The target is a ParB/Sulfiredoxin domain-containing protein from Bacillus.

Target sequence: MSEIISALDLLHPKQIRFHESYEHKRLEQICRVMESEGVLRNPPLVSELSDGNYLLLDGAHRMKAMMALGCKRVAVQVVPDEKIKIRAWNHLLPMGEWINNLKKEPTIIWSDKIIGNKRLLVKITEANKQEHFLYARDLNGDLFTHLEIWHRIVGLYQHEYTVRRHSNDTEVWPHSNEILMSYPEYSLMELKKIIEAKFLMPAGVTRTTLSGRLLNLRIPLHILRTEVYPAGEWETLCGNWSKCLRLYDEPIYVYDA

Starting binder: MSKSTKEFFKKYDELNKEEDDFNKIFNKAMSEDLSDEEYKALFEAKIKFFVKMKDKYDKLFDY

Backbone model:
């Protein structure tokens, strides 16, 4: 059996730890598609926590969909820490009252320059290429001090404005009525520390990357729903998937309709 | 969808509306000229609301 297929597992939903608030509006459509197709196309990604539970890295809507459909178990790909890189999503959104509220925030310092080796809250880019670097007024505040401010920043706009997410390794420039919010990357260790302390990341700012993501397994939904754990059928499925994997070591385009 | 899944989404939509209604009130309050105490109290209310909603969603998901 392929080594990567041994990373697949069937977990109890209560073992899963979410790391961010998620947008609730899409869930019904995702459930409808999953039920119509009778499969989970791609397993969500998890990383093992020190308490034996699993941090959900990617696939929050698919995970919630399995729960909403009453699945007895969830299918996941367990990813070893050394293969995980936590990148960032940048937020592109319209100007609006939220920026005025951000300027009023008493715990934030606005700087036109990077301040030494201090933790950046966010870089703001305007259409005229003006850049601003925001820092906590307590420049030596710990991870959780910064997390609280981060939540307030994202909370100023996330529910009222259409936020377009862009990979932080892609160059994007805002138009005259837009602002680009460029968030820093956090380490996997920092993310686990936050979640183990029972806090969350702001929605939509972390982006998981890894090599060897399993796609198109089309895991039968009945495997997830049956009352009795389907050990024999699961083993057979894993054996079959193991025989038909293709590793791409170059960029590809996949039509996902 | 099954009858039980449709019932789930009726309850889910009610929770979404409760959250949307709160966010509208919160955002309107944030648009006003707030004292530092009012600003702080508003975010404390938001945190309490999100904790309550998380509990309601968790119960709905049987989580």
């Amino acid at each position: 059996m392929s080594e990567i297929i041994s990373a697949l597992d069937l977990l109890h939903p209560k073992q899963i730890r979410f790391h961010e608030s998620y947008e609730h509006k899409r869930l019904e459509q995702i459930c409808r598609v999953m039920e119509s197709e009778g499969v989970l196309r791609n397993p969500p990604l998890v990383s093992e926590l020190s308490d034996g539970n699993y941090l959900l890295l990617d696939g929050a809507h698919r995970m919630k969909a399995m729960m909403a459909l009453g699945c007895k178990r969830v299918a996941v790909q367990v990813v070893p820490d050394e293969k995980i890189k936590i990148r960032a999503w940048n937020h592109l959104l319209p100007m609006g009252e939220w920026i005025n509220n951000l300027k009023k925030e008493p715990t934030i310092i606005w700087s036109d320059k990077i301040i030494g080796n201090k933790r950046l809250l966010v870089k703001i880019t305007e259409a005229n290429k003006q850049e601003h670097f925001l820092y906590a007024r307590d420049l030596n505040g710990d991870l959780f001090t910064h997390l609280e401010i981060w939540h307030r920043i994202v909370g100023l706009y996330q529910h009222e404005y259409t936020v377009r997410r862009h990979s932080n390794d892609t160059e994007v420039w805002p138009h005259s009525n837009e602002i680009l919010m460029s968030y820093p990357e956090y380490s996997l260790m920092e993310l686990k520390k936050i979640i183990e302390a029972k806090f969350l990341m702001p929605a939509g700012v972390t982006r998981t990357t890894l090599s060897g993501r399993l796609l198109n397994l089309r895991i039968p939904l009945h495997i997830l729903r049956t009352e009795v754990y389907p050990a024999g059928e699961w083993e057979t499925l894993c054996g079959n998937w193991s025989k038909c994997l293709r590793l791409y070591d170059e960029p590809i385009y996949v039509y996902d309709a | 969808m099954s009858k039980s899944t449709k019932e789930f989404f009726k309850k889910y939509d009610e929770l979404n509306k409760e959250e949307d209604d709160f966010n509208k009130i919160f955002n309107k309050a944030m648009s006003e000229d707030l004292s530092d105490e009012e600003y702080k109290a508003l975010f404390e209310a938001k945190i309490k609301f999100f904790v309550k909603m998380k509990d309601k969603y968790d119960k709905l998901f049987d989580y």

All structures and effects described here are computed predictions, not experimental measurements.

## Mutant 1: Leu34Thr

Q: What does the binder substitution Leu34Thr do to affinity for the target?

A: It raises predicted affinity. Leu34, in the loop between the binder's helices, has no lasting target contact, while Thr34 grazes the target's Lys104. The backbone of binder Met30 also gains a hydrogen bond to the target's Asn101. A small polar residue may suit this loop better. This mutant becomes the parent, the best design so far and the basis for further substitutions.

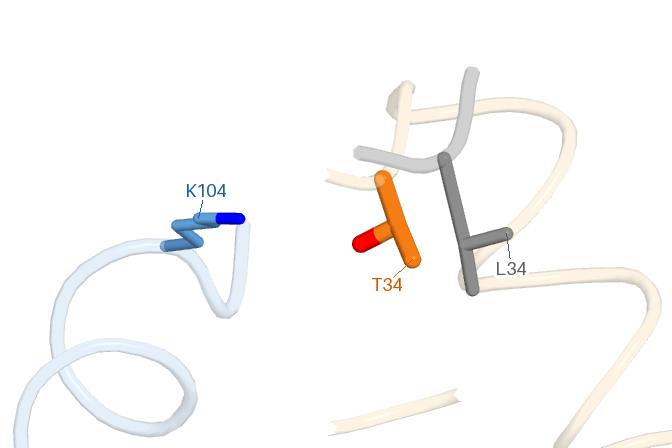
Leu34Thr beside the target's Lys104, with the old side chain gray, the new one orange and target residues blue. The close-ups each come from a single predicted structure, whose polar contacts are dashed; some don't hold up in repeat predictions, and the text doesn't count them.

## Mutant 2: Phe26Met

Q: Is it correct to say that Phe26Met outperforms the parent in binding?

A: No, predicted performance is on par. Phe26, in helix 1, only brushes the target's Gly155, and methionine makes no consistent contact. The ring seems to contribute little directly. The parent stays.

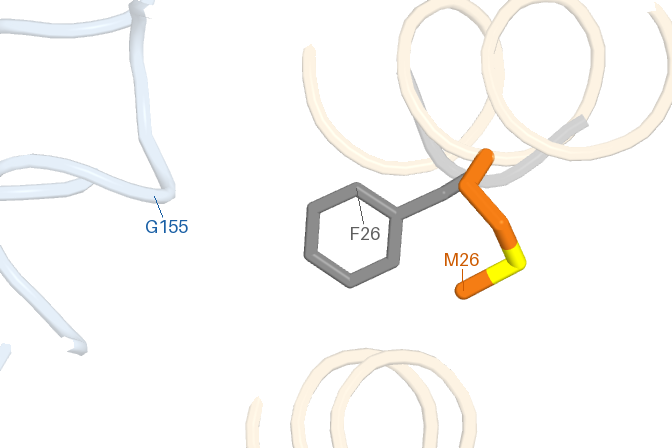
Phe26Met near the target's Gly155.

## Mutant 3: Tyr39Arg and Phe43Trp

Q: Do Tyr39Arg and Phe43Trp together reduce affinity?

A: No, predicted affinity increases. Both sit in helix 2. Tyr39 hydrogen-bonds to the target's Glu105; Arg39 forms a salt bridge with it and hydrogen-bonds to the backbone of the target's Asn101, although it lies against the target's like-charged Lys104. Trp43 keeps phenylalanine's contacts with the target's Arg152 and Leu156 and adds a hydrogen bond to Glu105, which its ring NH makes possible.

Both substitutions plausibly suit that acidic residue, but their shares cannot be separated here. Both are carried forward.

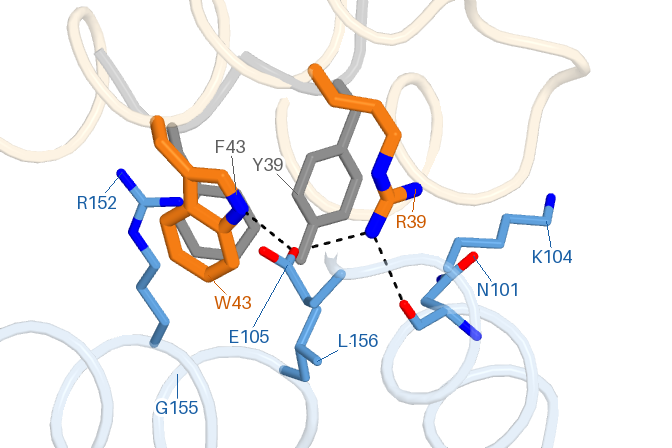
Tyr39Arg and Phe43Trp with the target's Asn101, Lys104, Glu105, Arg152 and Leu156.

## Mutant 4: Met30Leu and Trp43Phe

Q: How do Met30Leu and Trp43Phe affect affinity?

A: They lower it sharply in the prediction, and the binder cannot be placed reliably. In the parent, Met30 of helix 1 lightly touches the target's Asn101, Glu105 and Leu156. Phenylalanine at 43 cannot supply tryptophan's hydrogen bond, and branched leucine may fit less well than flexible methionine, but neither can be blamed alone. The parent is kept.

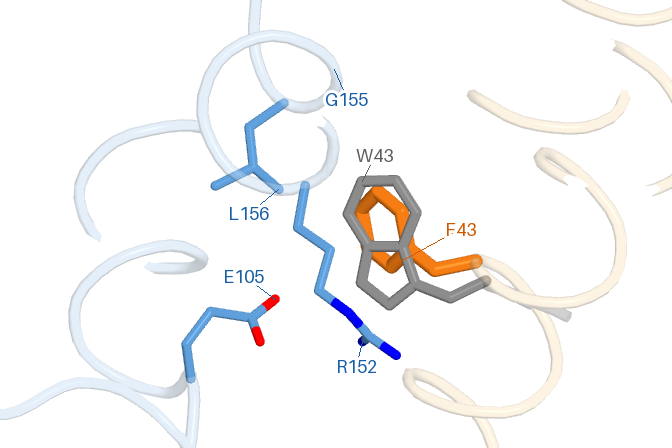
Trp43Phe with the target's Glu105, Arg152, Gly155 and Leu156.

## Mutant 5: Lys40Glu

Q: Is it correct that Lys40Glu binds better than the parent?

A: Yes, it is predicted to. Lys40, in helix 2, has no stable partner on the target. Glu40 forms a salt bridge with the target's Arg152, which apparently outweighs having the target's Glu105 nearby. Binder Phe50 also regains a contact with the target's Leu200 that mutant 3 lacks. This is the new parent.

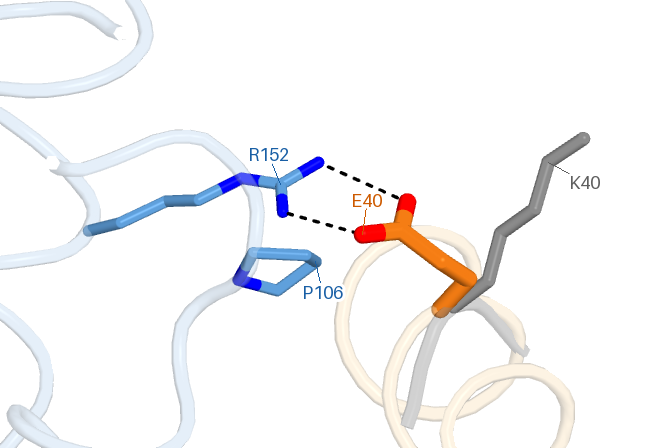
Lys40Glu near the target's Pro106 and Arg152.

## Mutant 6: Phe8Tyr

Q: Does Phe8Tyr weaken binding?

A: Yes, modelled affinity decreases. Either ring rests against the target's Ala68 from helix 1, and the mutant even adds a hydrogen bond between binder Ser31 and the target's Asn101. The contacts do not explain the loss, though a hydroxyl may be unwelcome in this nonpolar spot. Phe8 stays.

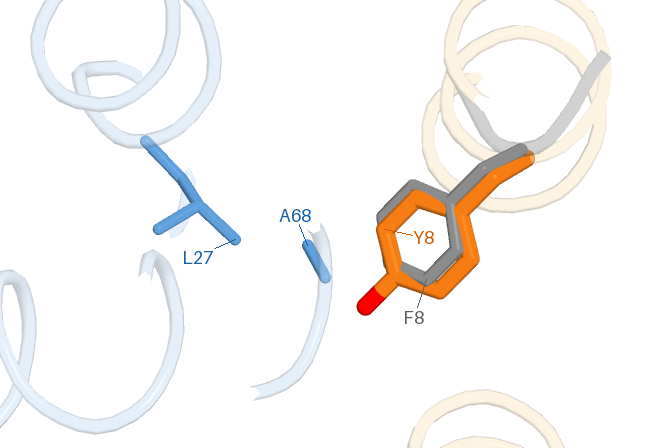
Phe8Tyr with the target's Leu27 and Ala68.

## Mutant 7: Asn27Gln and Trp43Phe

Q: What do Asn27Gln and Trp43Phe do to affinity?

A: They lower predicted affinity. In helix 1, Asn27 hydrogen-bonds to the target's Glu160; Gln27 still touches that residue but bonds to the backbone of the target's Gly155 instead. Phe43 retains contact with the target's Arg152 while losing Leu156 and the hydrogen bond to Glu105. That thinner contact is a plausible cause, though this pair alone cannot establish it. Neither substitution is kept.

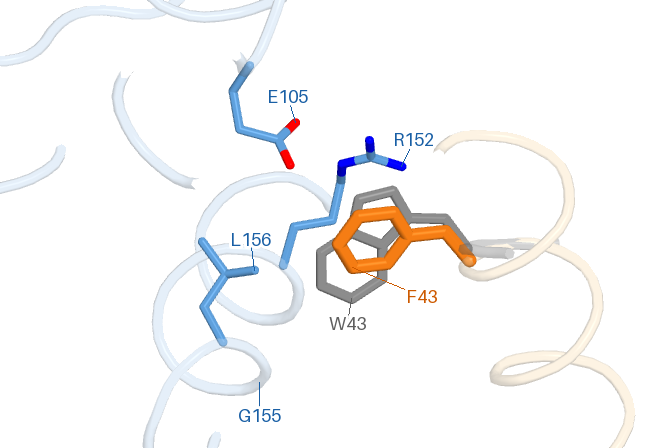
Trp43Phe beside the target's Glu105, Arg152, Gly155 and Leu156.

## Mutant 8: Phe26Gly

Q: Is it correct to say that Phe26Gly improves on the parent?

A: No, it is predicted to underperform. Neither residue holds a target contact here, so the contacts offer no explanation. Since methionine is tolerated, the likelier cause is that glycine, flexible and without a side chain, supports helix 1 poorly. Phe26 remains.

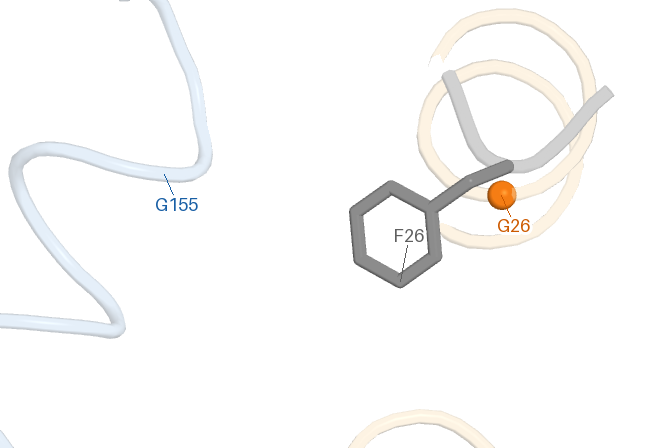
Phe26Gly near the target's Gly155.

## Mutant 9: Tyr12Phe

Q: Does Tyr12Phe reduce affinity?

A: No, computed affinity seems steady. Removing the hydroxyl from this helix 1 residue costs a hydrogen bond to the backbone of the target's His24, but the ring still lies against His24 and Leu27 of the target. The ring appears to matter more than the bond. The parent is unchanged.

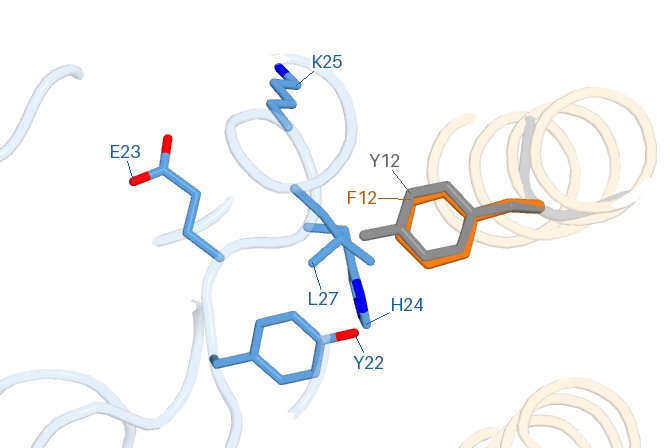
Tyr12Phe with the target's His24, Leu27 and neighboring residues.

## Mutant 10: Asn27Gln

Q: What does Asn27Gln do to affinity on its own?

A: It leaves predicted affinity about the same. Glutamine stays against the target's Glu160 without asparagine's hydrogen bond, so that bond seems dispensable. Mutant 7 has the same parent, which points to Trp43Phe as the source of its loss. Asn27Gln is not adopted.

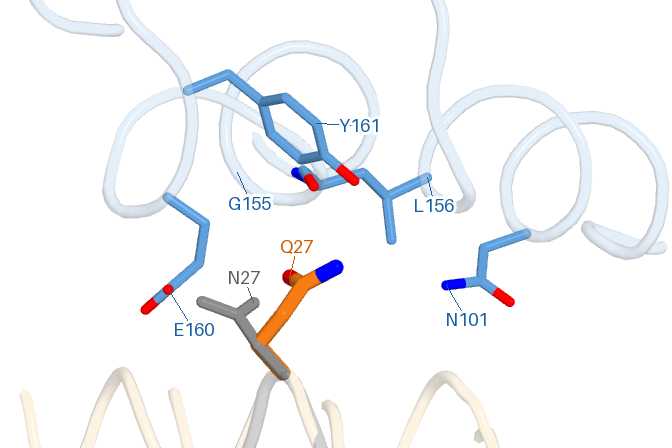
Asn27Gln with the target's Gly155, Glu160 and Tyr161.

## Mutant 11: Asn27Phe, Ser31Thr and Ile47Arg

Q: Is it correct that Asn27Phe, Ser31Thr and Ile47Arg together outperform the parent?

A: Yes, they do in the prediction. Phe27 gives up the hydrogen bond to the target's Glu160 but spreads across Glu97, Trp98, Glu160 and Tyr161, a partly aromatic target surface that should suit a ring. Nearby, Ser31 only skims the target's Glu97 and Asn101, whereas Thr31 sits against the former and hydrogen-bonds to the latter. Position 47, in helix 2, has no persistent target contact with either residue.

The contacts suggest positions 27 and 31, but no substitution is tested alone. All three pass into the new parent.

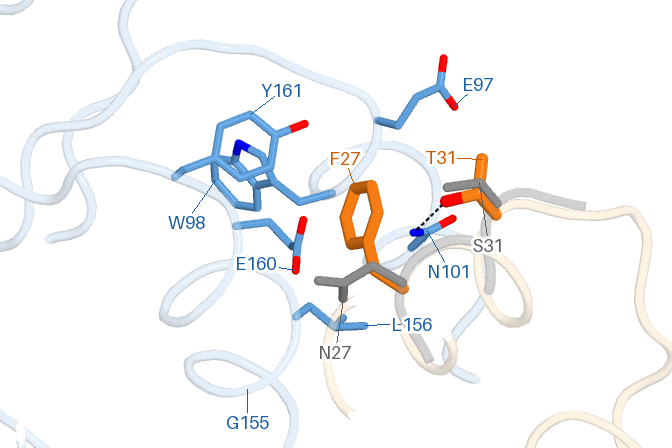
Asn27Phe and Ser31Thr with the target's Glu97, Trp98, Asn101, Glu160 and Tyr161.

## Mutant 12: Met30Ile and Lys54Gln

Q: Do Met30Ile and Lys54Gln reduce affinity?

A: Yes, predicted affinity decreases. Ile30 trades methionine's light contacts with the target's Asn101, Lys104, Glu105 and Leu156 for a backbone hydrogen bond to Asn101. Gln54, in helix 2, just reaches the target's Leu200, where lysine has no regular contact.

Despite some gains elsewhere, binder Phe27 loses the target's Trp98 and Tyr161, and binder Asn23 loses its hydrogen bond to the target's His159. Branched isoleucine may shift this part of helix 1, although Gln54 could contribute. The parent stays.

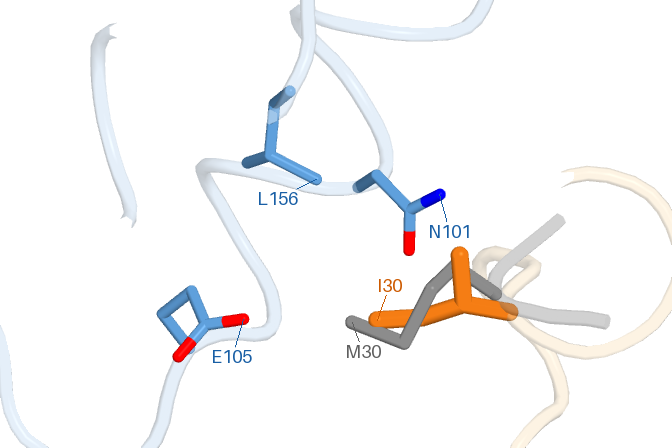
Met30Ile with the target's Asn101, Glu105 and Leu156.

## Mutant 13: Glu40Lys and Phe61Asp

Q: What effect do Glu40Lys and Phe61Asp have on affinity?

A: Predicted affinity falls steeply, and no dependable binding arrangement emerges. Lysine reverses the charge that pairs with the target's Arg152. Aspartate puts a small, charged group at the end of helix 2, where Phe61 nestles among the target's Leu27, Lys64, Met67 and Ala68. Earlier designs dock with Lys40, so suspicion falls more on Asp61, without isolating it. Both are dropped.

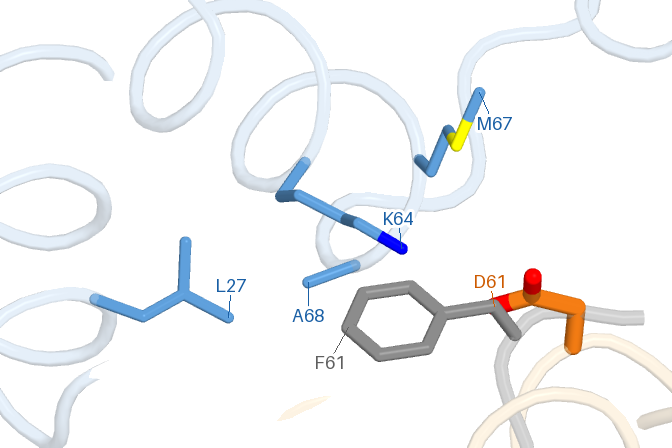
Phe61Asp laid onto the parent's pose, with the target's Leu27, Lys64, Met67 and Ala68.

## Mutant 14: Thr5Val

Q: Is it correct to say that Thr5Val binds better than the parent?

A: No, the two are predicted to be on par. Thr5, early in helix 1, lightly contacts the target's Ala68 and Leu69. Valine, similar in shape but nonpolar, settles against Leu69, apparently adding too little to matter. Thr5 is retained.

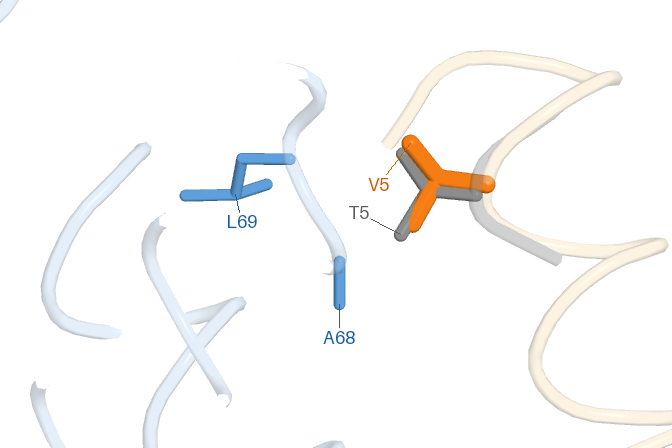
Thr5Val with the target's Ala68 and Leu69.

## Mutant 15: Phe9Tyr and Arg39Asp

Q: Do Phe9Tyr and Arg39Asp weaken binding?

A: Yes, predicted affinity drops greatly, leaving the binder's position uncertain. Phe9, in helix 1, lies against the target's Leu27, Glu28 and Cys31, where an added hydroxyl may not fit. Asp39 cannot keep arginine's salt bridge and would probably repel the target's Glu105. Either or both could be responsible, and the parent is kept.

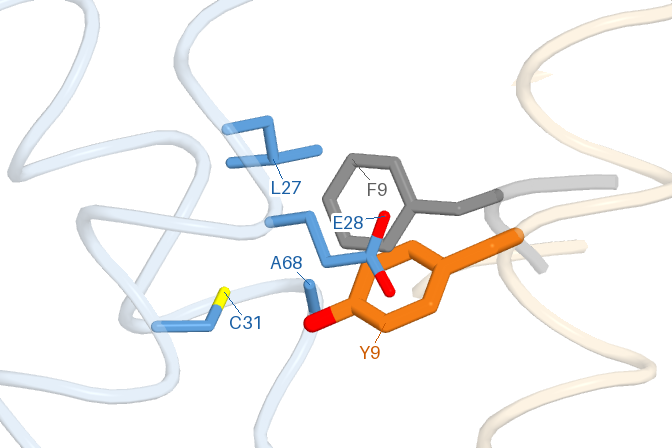
Phe9Tyr with the target's Leu27, Glu28, Cys31 and Ala68.

## What the target wants

The best design is mutant 11, predicted to bind far better than the starting binder through a confidently modelled interface. It carries Asn27Phe, Ser31Thr, Leu34Thr, Tyr39Arg, Lys40Glu, Phe43Trp and Ile47Arg.

Final binder: MSKSTKEFFKKYDELNKEEDDFNKIFFKAMTEDTSDEEREALWEAKRKFFVKMKDKYDKLFDY

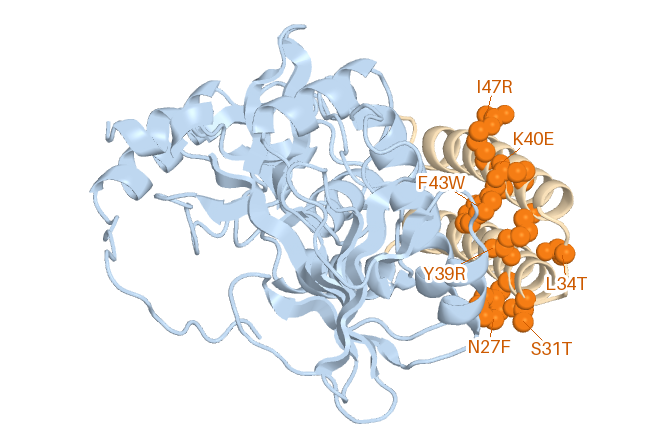
The final complex, with the target pale blue, the binder pale orange and side chains that differ from the start as orange spheres.

The predictions favor aromatic rings on the target patch around Leu27, Cys31, Met67 and Ala68: binder Phe8, Phe9 and Phe61, with tyrosine or phenylalanine at 12. Binder Tyr63, never varied, extends this contact to the target's Pro13, Ile16 and Phe18.

Around the target's Glu105 and Arg152, they favor positive Arg39, negative Glu40 and the large, hydrogen-bonding ring of Trp43 on the binder. The neighboring target surface of Glu97, Trp98, Asn101 and Tyr161 takes binder Phe27 and Thr31, though these are only tested in combination. Small, polar threonine is preferred to leucine at loop position 34.

The predictions argue against tyrosine at binder position 8, glycine at 26 and phenylalanine at 43. With less certainty, because each comes paired with another substitution, they also discourage tyrosine at 9, leucine or isoleucine at 30, and aspartate at 39 or 61.